# Substitutions in a nanobody designed against rubredoxin

The target was rubredoxin from Syntrophus aciditrophicus.

Target sequence: MNPGREGKMEKYKCSVCFYVYDPERGDPKSGIPPGTAFEDLPDNWTCPMCRSAKSKFSPSKPRHFSHPPGS

Starting nanobody, numbered sequentially along the chain: QVQLVESGGGLVQAGGSLRLSCAVSGRLLSNYDYGWFRQAPGKEREFVATIKWSDGTTLYADSVKGRFTISRDTAKNMVFLQMNSLKIEDTALYYCAVDEYDYDYYGYYYPLGLYWGQGTQVTVSS

Structure prediction before any mutation:
């Protein structure tokens, strides 16, 4: 699995709410079809849950079975 | 492990008020945020409110703004949802949730766990 260079299809987490953008699902209600990478979303796209700007999103790692440092 | 137990649901007349509570137990290892969600029969689960662990910043769905208030008691590890001016449309199973996470050095979101309660029913009658 090569998540770094394949990162165009990475999930992105809204830093404001619980929403996770999943490229495989897109955001069809906003006209964003499945298969749309996060970086290809329009600059004015907003979180469908909380309406936060695209800039409030961070790339999300896949769920990890081990805890990060500090556990 | 993290466990969430909701309480306070019930039957209430439209225009009335109800207060939901969520007791959060177990060890949270990093950053976490609380949320309330709801699901009416045949509908997708819907965001209601969230409160950030770090600074208490709140966010509400448009449909509940001005009527619902999320709050927390950090000493008791409890989260609350005060629901005023209830409408028939607020009828749903209400879930408490905790999103536990970290960010790595490069700013990647690092999910540690998403924990849900079993839900508490709120039914609003005319």
């Amino acid at each position: 699995m090569n998540p770094g260079r394949e990162g165009k299809m990475e999930k992105y987490k809204c830093s404001v709410c619980f929403y996770v953008y999943d490229p495989e699902r897109g955001d069809p209600k906003s006209g964003i079809p499945p298969g749309t990478a996060f970086e290809d979303l329009p600059d004015n796209w907003t979180c469908p849950m909380c309406r936060s700007a695209k800039s409030k999103f961070s790339p999300s790692k896949p769920r990890h079975f081990s805890h990060p440092p500090g556990s | 492990q993290v466990q969430l137990v909701e309480s306070g649901g019930g039957l209430v007349q439209a225009g009335g008020s109800l207060r939901l509570s969520c007791a959060v137990s177990g060890r949270l290892l990093s950053n976490y945020d609380y949320g309330w969600f709801r699901q009416a029969p045949g509908k997708e689960r819907e965001f209601v409110a969230t409160i950030k662990w770090s600074d208490g910043t709140t966010l509400y769905a448009d449909s509940v703004k001005g009527r619902f208030t999320i709050s927390r008691d950090t000493a008791k590890n409890m989260v609350f949802l005060q629901m005023n001016s209830l409408k028939i449309e607020d009828t749903a199973l209400y879930y408490c949730a905790v999103d536990e996470y970290d960010y790595d050095y490069y700013g990647y979101y690092y999910p540690l766990g998403l924990y849900w309660g079993q839900g508490t029913q709120v039914t609003v009658s005319s």

All structures and binding outcomes described here were computed predictions, and none was measured experimentally.

## 1. p.Tyr109Lys and p.Tyr110Pro

Both substitutions lay in the binder's CDR3. Tyr109 rested against target Lys13 and Ser60 and formed backbone-to-backbone hydrogen bonds with target Pro59 and Lys61, while Tyr110 contacted Lys61. The pair was predicted to weaken binding greatly, and the starting sequence remained the working design.

The complex could not be modelled reliably. Lysine may have been repelled by the target's lysines, and proline may have distorted the adjoining backbone pairing.

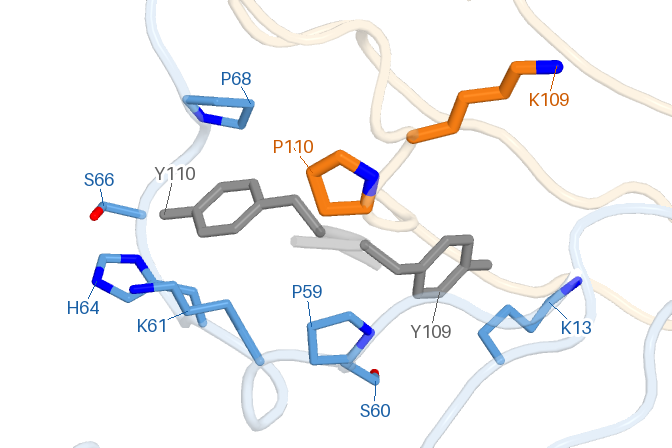
Substitutions p.Tyr109Lys and p.Tyr110Pro are overlaid on the earlier pose near target Lys13 and Pro59 to Lys61, with old side chains gray, new ones orange and target residues blue. Dashes in these pictures mark polar contacts in a single prediction; some don't hold up in repeat predictions, and the text doesn't count them.

## 2. p.Thr50Ile and p.Tyr110Asp

Thr50 in CDR2 only grazed target Val16 and Phe18, and Tyr110 lay against target Lys61. With these substitutions, the binder's predicted hold tightened, and this became the working design.

Ile50 settled against target Cys17 and Phe18, and Asp110 stayed beside Lys61. Binder Asp104 also reached Lys61, and binder Pro111 met both Lys61 and target Arg63. Better nonpolar contact at position 50, added negative charge near the basic residues, or both could have been responsible.

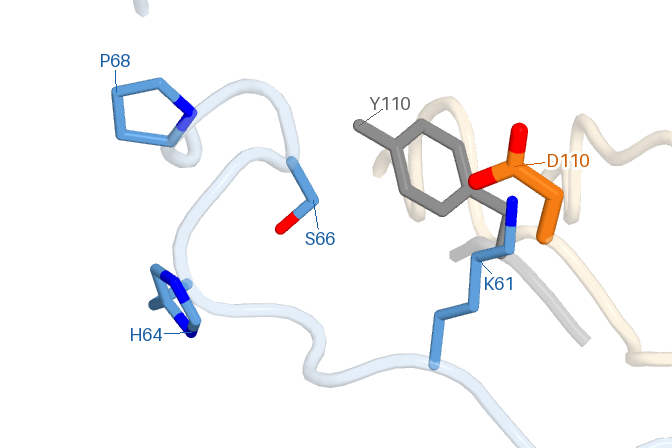
Substitution p.Tyr110Asp is shown with target Lys61, His64, Ser66 and Pro68.

## 3. p.Tyr34Glu and p.Asp99Glu

Tyr34 in CDR1 had marginal contact with target Phe18. Asp99 in CDR3 lay against Phe18 and formed a salt bridge with target Lys13. The design was rated a probably looser binder than the working design and was set aside.

Both glutamates retained their predecessors' contacts, but binder Pro111 lost target Arg63. Exchanging an aromatic ring for a charge near Phe18 may have been unfavorable, although neither substitution was tested alone.

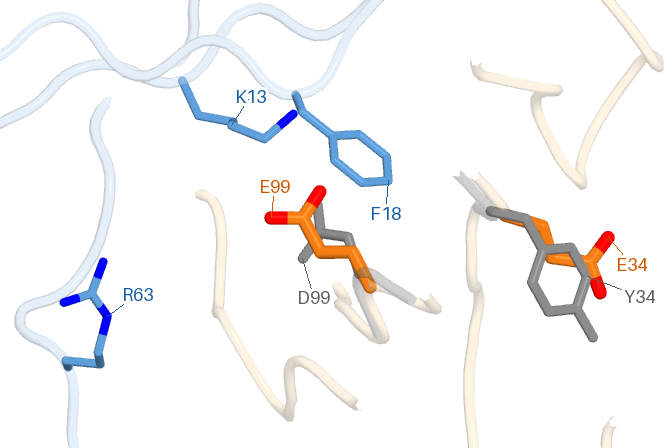
Substitutions p.Asp99Glu and p.Tyr34Glu are shown with target Lys13, Phe18 and Arg63.

## 4. p.Ile50Asn, p.Trp53Gln and p.Asp99Glu

Ile50 contacted target Cys17 and Phe18, Trp53 in CDR2 had no persistent partner, and Asp99 engaged target Lys13 and Phe18. The combination helped predicted binding and became the working design.

Asn50 and Glu99 kept the same partners, and Gln53 had none, so the contacts did not explain the gain. Glu99 had now appeared in both a gain and a loss, which suggested that the accompanying substitutions mattered.

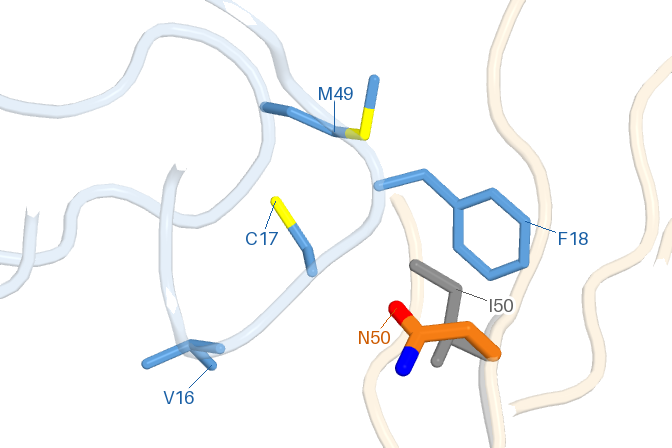
Substitution p.Ile50Asn is shown with target Val16, Cys17, Phe18 and Met49.

## 5. p.Tyr108Leu, p.Pro111Gly and p.Tyr115Gln

Within CDR3, Tyr108 contacted target Pro59 and Lys61, Pro111 contacted target Lys61 and Arg63, and Tyr115 contacted target Phe65. Binding was expected to weaken sharply, and the working design was retained.

No dependable binding arrangement emerged. The substitutions removed ring surfaces that had met the target, and glycine probably made the loop more flexible.

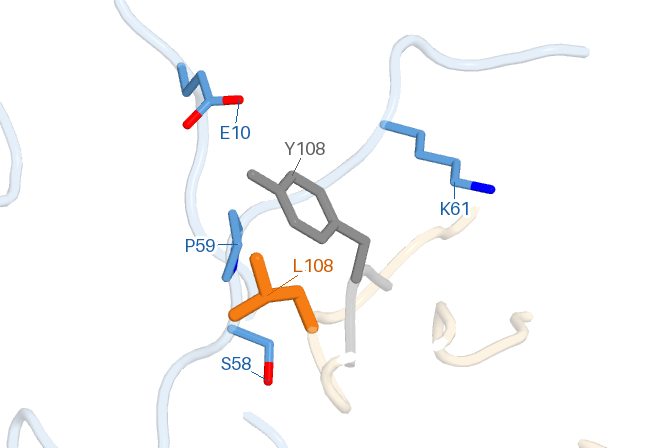
Substitution p.Tyr108Leu is overlaid on the earlier pose with target Glu10, Ser58, Pro59 and Lys61.

## 6. p.Tyr103Met and p.Asp104Glu

In CDR3, Tyr103 brushed target Ser15 and Ser58, while Asp104 lay against target Lys61 and formed a salt bridge with it. The modelled hold loosened considerably, and neither substitution was kept.

Met103 brushed only Ser58, and Glu104 preserved the salt bridge. Binder Asn50 lost target Cys17, whereas binder Asp33 reached target Phe18 and binder Tyr108 gained a hydrogen bond to target Glu10. These mixed changes did not readily explain so large a decline.

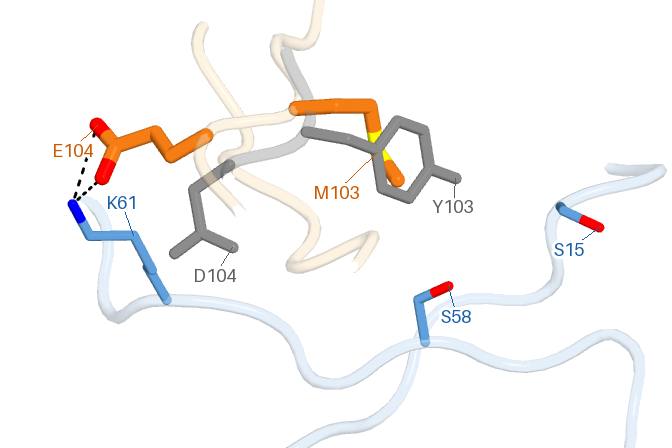
Substitutions p.Asp104Glu and p.Tyr103Met are shown with target Ser15, Ser58 and Lys61.

## 7. p.Asp102Glu and p.Tyr106Gln

Neither Asp102 nor Tyr106, both in CDR3, contacted the target consistently. The prediction marked this design as probably tighter, and it became the working design.

The new side chains also lacked stable partners, but contacts appeared elsewhere. In the binder's framework, Phe37 met target Met49 and Arg45 formed a hydrogen bond to the backbone of target Pro69. Binder Tyr108 gained a hydrogen bond to target Glu10. The effect was presumably indirect, perhaps through the shape of CDR3.

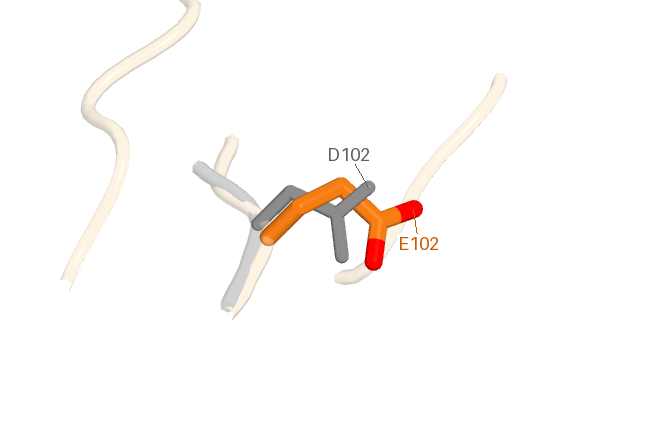
Substitution p.Asp102Glu is shown, with no target residue near enough to be drawn.

## 8. p.Asp104Glu and p.Leu114Val

Asp104 formed its salt bridge with target Lys61, and Leu114 in CDR3 lay against target Phe18 and Phe65. The pair severely hurt predicted binding and was discarded.

The binder's placement became uncertain. Valine may have been too short to reach both aromatic rings. Glu104 had also featured in the decline of design 6, however, so its extra length remained a possible cause.

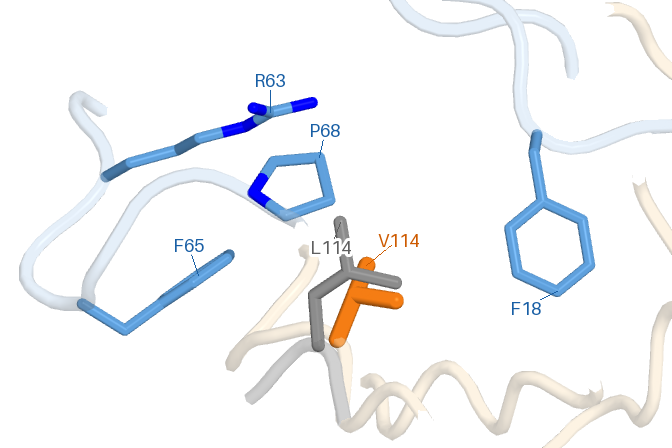
Substitution p.Leu114Val is overlaid on the earlier pose with target Phe18, Arg63, Phe65 and Pro68.

## 9. p.Asn50Tyr, p.Tyr108Thr and p.Asp110Pro

In the working design, Asn50 contacted target Cys17 and Phe18 and hydrogen-bonded to the backbone of target Val16. Tyr108 lay against target Glu10, Pro59 and Lys61, with a hydrogen bond to Glu10, and Asp110 touched Lys61. Much weaker binding was predicted, so the working design stood.

The modelled complex was unreliable. Tyrosine may have crowded position 50, threonine probably lacked the reach of Tyr108, and proline removed a negative charge beside Lys61.

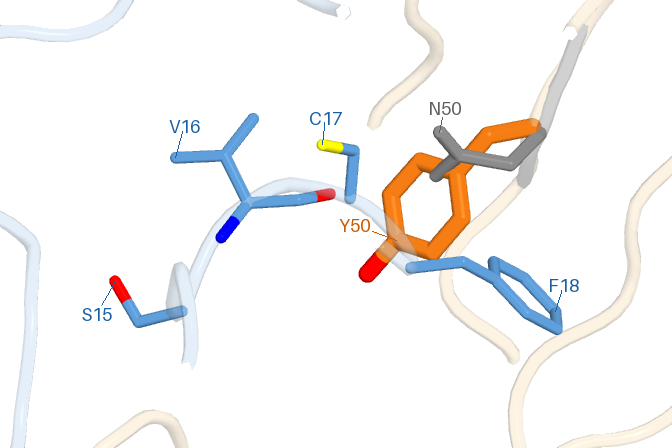
Substitution p.Asn50Tyr is overlaid on the earlier pose with target Ser15 to Phe18.

## 10. p.Asp104Trp and p.Tyr109Lys

Asp104 paired with the charge of target Lys61. Tyr109 contacted target Lys13 and Ser60 and bonded through its backbone to target Pro59 and Lys61. The computed hold became far looser, and the pair was dropped.

No well-defined complex was obtained. Removing an acid and adding a base probably made CDR3 a poorer match for the target's lysines, in keeping with the earlier result for Lys109.

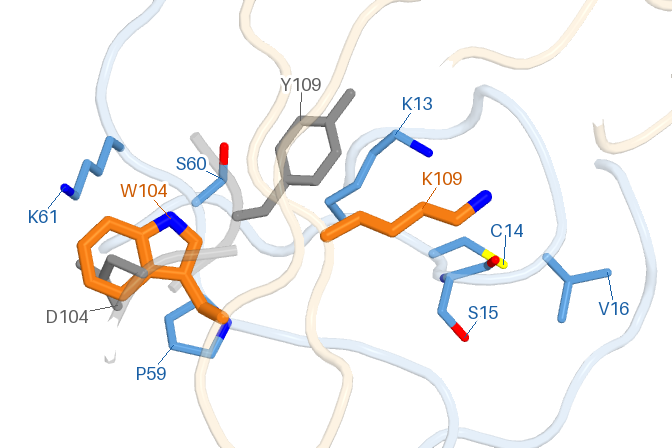
Substitutions p.Tyr109Lys and p.Asp104Trp are overlaid on the earlier pose with target Lys13, Pro59, Ser60 and Lys61.

## 11. p.Asn50Leu, p.Asp104Leu and p.Tyr108Phe

Each original side chain made a polar interaction: Asn50 with the backbone of target Val16, Asp104 with target Lys61, and Tyr108 with target Glu10. This design was rated a probably much looser binder and was not carried forward.

All of those interactions disappeared. Leu50 still met target Cys17 and Phe18, but Leu104 only skimmed Lys61 and Phe108 retained only target Pro59. Binder Tyr109 lost target Ser60 and its backbone bond to Lys61, and binder Pro111 lost target Phe65. New contacts from binder Asp33 to Phe18 and binder Lys52 to the Val16 backbone apparently did not compensate. Because Ile50 had been tolerated earlier, the polar losses in CDR3 seemed the likelier cause.

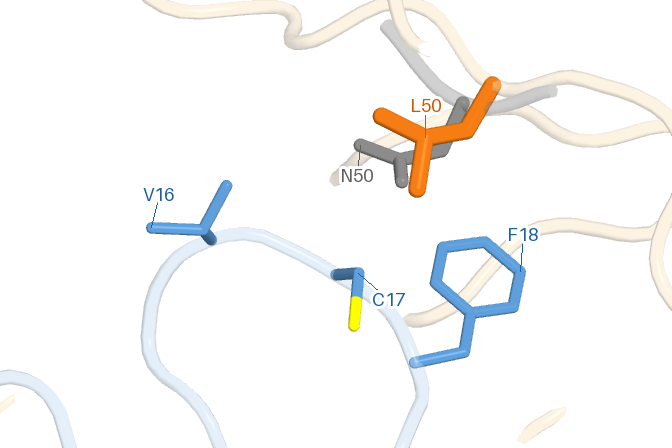
Substitution p.Asn50Leu is shown with target Val16, Cys17 and Phe18.

## 12. p.Lys52Thr and p.Gly107Arg

Lys52 in CDR2 donated a hydrogen bond to the backbone of target Ser15, and Gly107 in CDR3 lightly touched target Ser58 and Pro59. The substitutions hurt computed binding substantially, leaving the working design unchanged.

Thr52, probably too short, had no lasting target contact, and Arg107 added none. The salt bridge of binder Glu99 switched from target Lys13 to Arg63. Binder Arg45 lost its bond to target Pro69 and binder Pro111 lost target Phe65, while binder Leu59 gained target Val16. These scattered changes suggested that the binder had shifted.

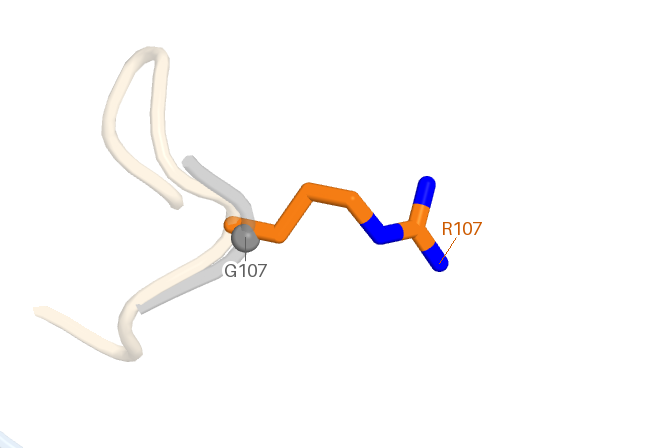
Substitution p.Gly107Arg is shown, with no target residue within drawing range.

## 13. p.Tyr109Phe and p.Asp110Ser

Tyr109 lay against target Lys13 and Ser60 and paired with the backbone of target Pro59 and Lys61, while Asp110 contacted Lys61. Binding was predicted to weaken, and the working design was kept.

Phe109 preserved all the tyrosine's contacts, but Ser110 was left with only a glancing contact to Lys61. Binder Phe37, Arg45 and Glu99 lost their interactions with target Met49, Pro69 and Lys13, respectively. Loss of the acid was a plausible cause, though a role for the tyrosine hydroxyl could not be excluded.

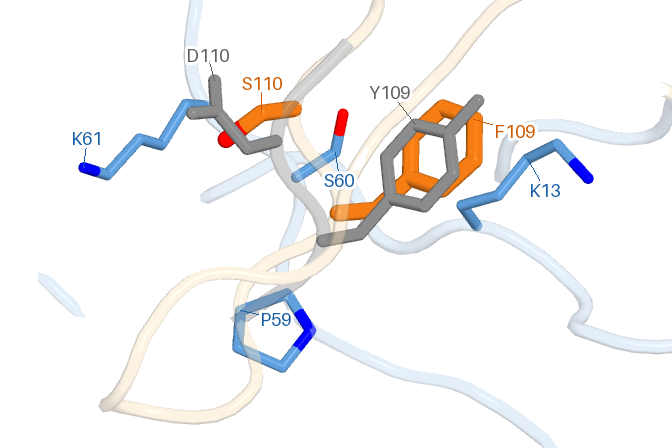
Substitutions p.Tyr109Phe and p.Asp110Ser are shown with target Lys13, Pro59, Ser60 and Lys61.

## 14. p.Lys52Tyr and p.Glu99Trp

Lys52 bonded to the backbone of target Ser15, and Glu99 touched target Phe18 while forming a salt bridge with target Lys13. With both replaced, the predicted hold loosened drastically, and the design was set aside.

The binder could not be placed with confidence. Tryptophan could not supply the salt bridge, and either bulky ring may have obstructed a close approach.

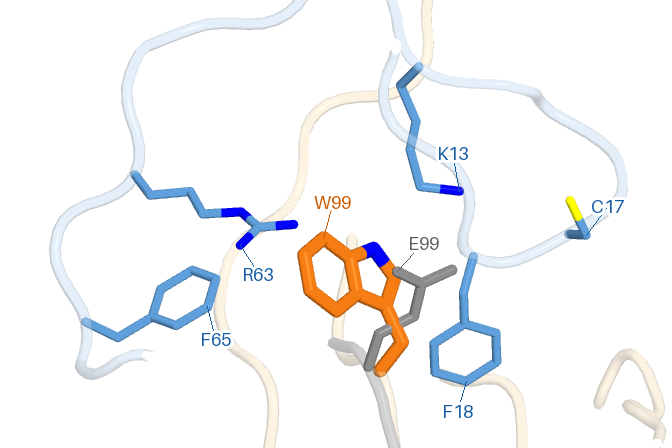
Substitution p.Glu99Trp is overlaid on the earlier pose with target Lys13, Phe18, Arg63 and Phe65.

## 15. p.Gly35Val, p.Glu99Ser and p.Asp110Asn

Gly35 in CDR1 lay just within reach of target Phe18, Glu99 engaged target Lys13 and Phe18, and Asp110 contacted target Lys61. The prediction indicated probably far looser binding, so none of the substitutions was retained.

No trustworthy arrangement resulted. Neutralizing both acids may have reduced attraction to the lysines, and valine may have occupied space needed by Phe18.

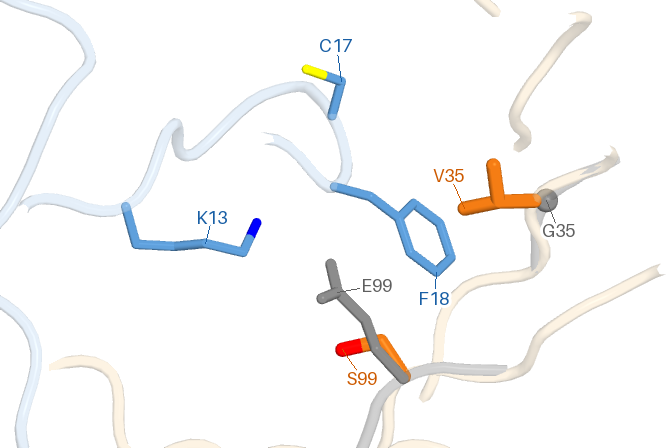
Substitutions p.Glu99Ser and p.Gly35Val are overlaid on the earlier pose with target Lys13, Cys17 and Phe18.

## 16. p.Gly35Arg and p.Gly113Pro

Gly35 grazed target Phe18, and Gly113 in CDR3 grazed target Phe65. The pair greatly impaired predicted binding, and the working design was retained.

The complex was again poorly defined. Like valine, arginine may have crowded Phe18, while proline may have forced an unsuitable backbone shape on CDR3.

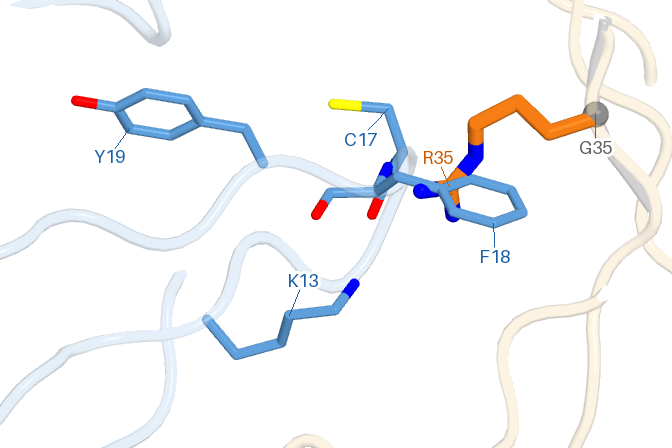
Substitution p.Gly35Arg is overlaid on the earlier pose with target Lys13, Cys17, Phe18 and Tyr19.

## The resulting design and the target's preferences

Design 7 was the best overall, carrying p.Thr50Asn, p.Trp53Gln, p.Asp99Glu, p.Asp102Glu, p.Tyr106Gln and p.Tyr110Asp. It was predicted to bind far better than the starting nanobody, although its modelled interface was only moderately certain.

Final sequence: QVQLVESGGGLVQAGGSLRLSCAVSGRLLSNYDYGWFRQAPGKEREFVANIKQSDGTTLYADSVKGRFTISRDTAKNMVFLQMNSLKIEDTALYYCAVEEYEYDYQGYYDPLGLYWGQGTQVTVSS

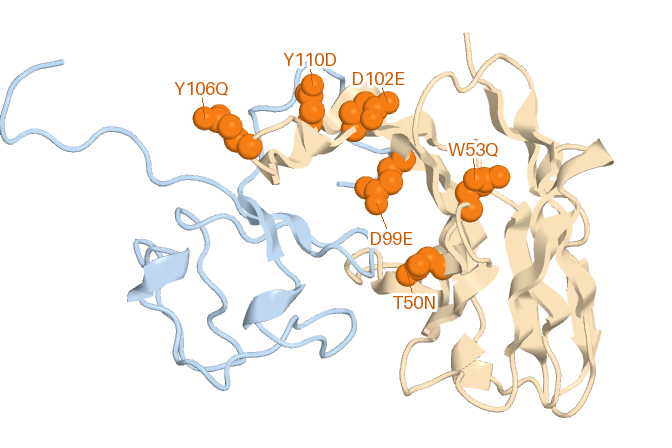
The whole final complex is shown with the target pale blue, the binder pale orange and side chains that differ from the start as orange spheres.

Because substitutions were always made in groups, preferences at individual positions remained inferences. Facing target Lys13 and Lys61, the predictions favored acids at binder positions 99, 104 and 110, specifically aspartate at 104. They also favored Tyr108 reaching target Glu10, Tyr109 paired with the backbone of target Pro59 and Lys61, and Pro111 against target Lys61, Arg63 and Phe65.

Around target Phe18, Met49 and Phe65, the favored designs supplied nonpolar surface from binder Phe37, Phe47, Ala97 and Leu114, and kept glycine at 35 and 113. Binder Asn50 and Lys52 provided hydrogen bonds to the backbone of target Val16 and Ser15, and framework Arg45 and Trp116 engaged target Pro68 and Pro69.

The predictions disfavored designs that removed the interface acids, shortened Lys52, Tyr108 or Leu114, placed lysine at 109 or proline at 110 or 113, or introduced large side chains near target Phe18.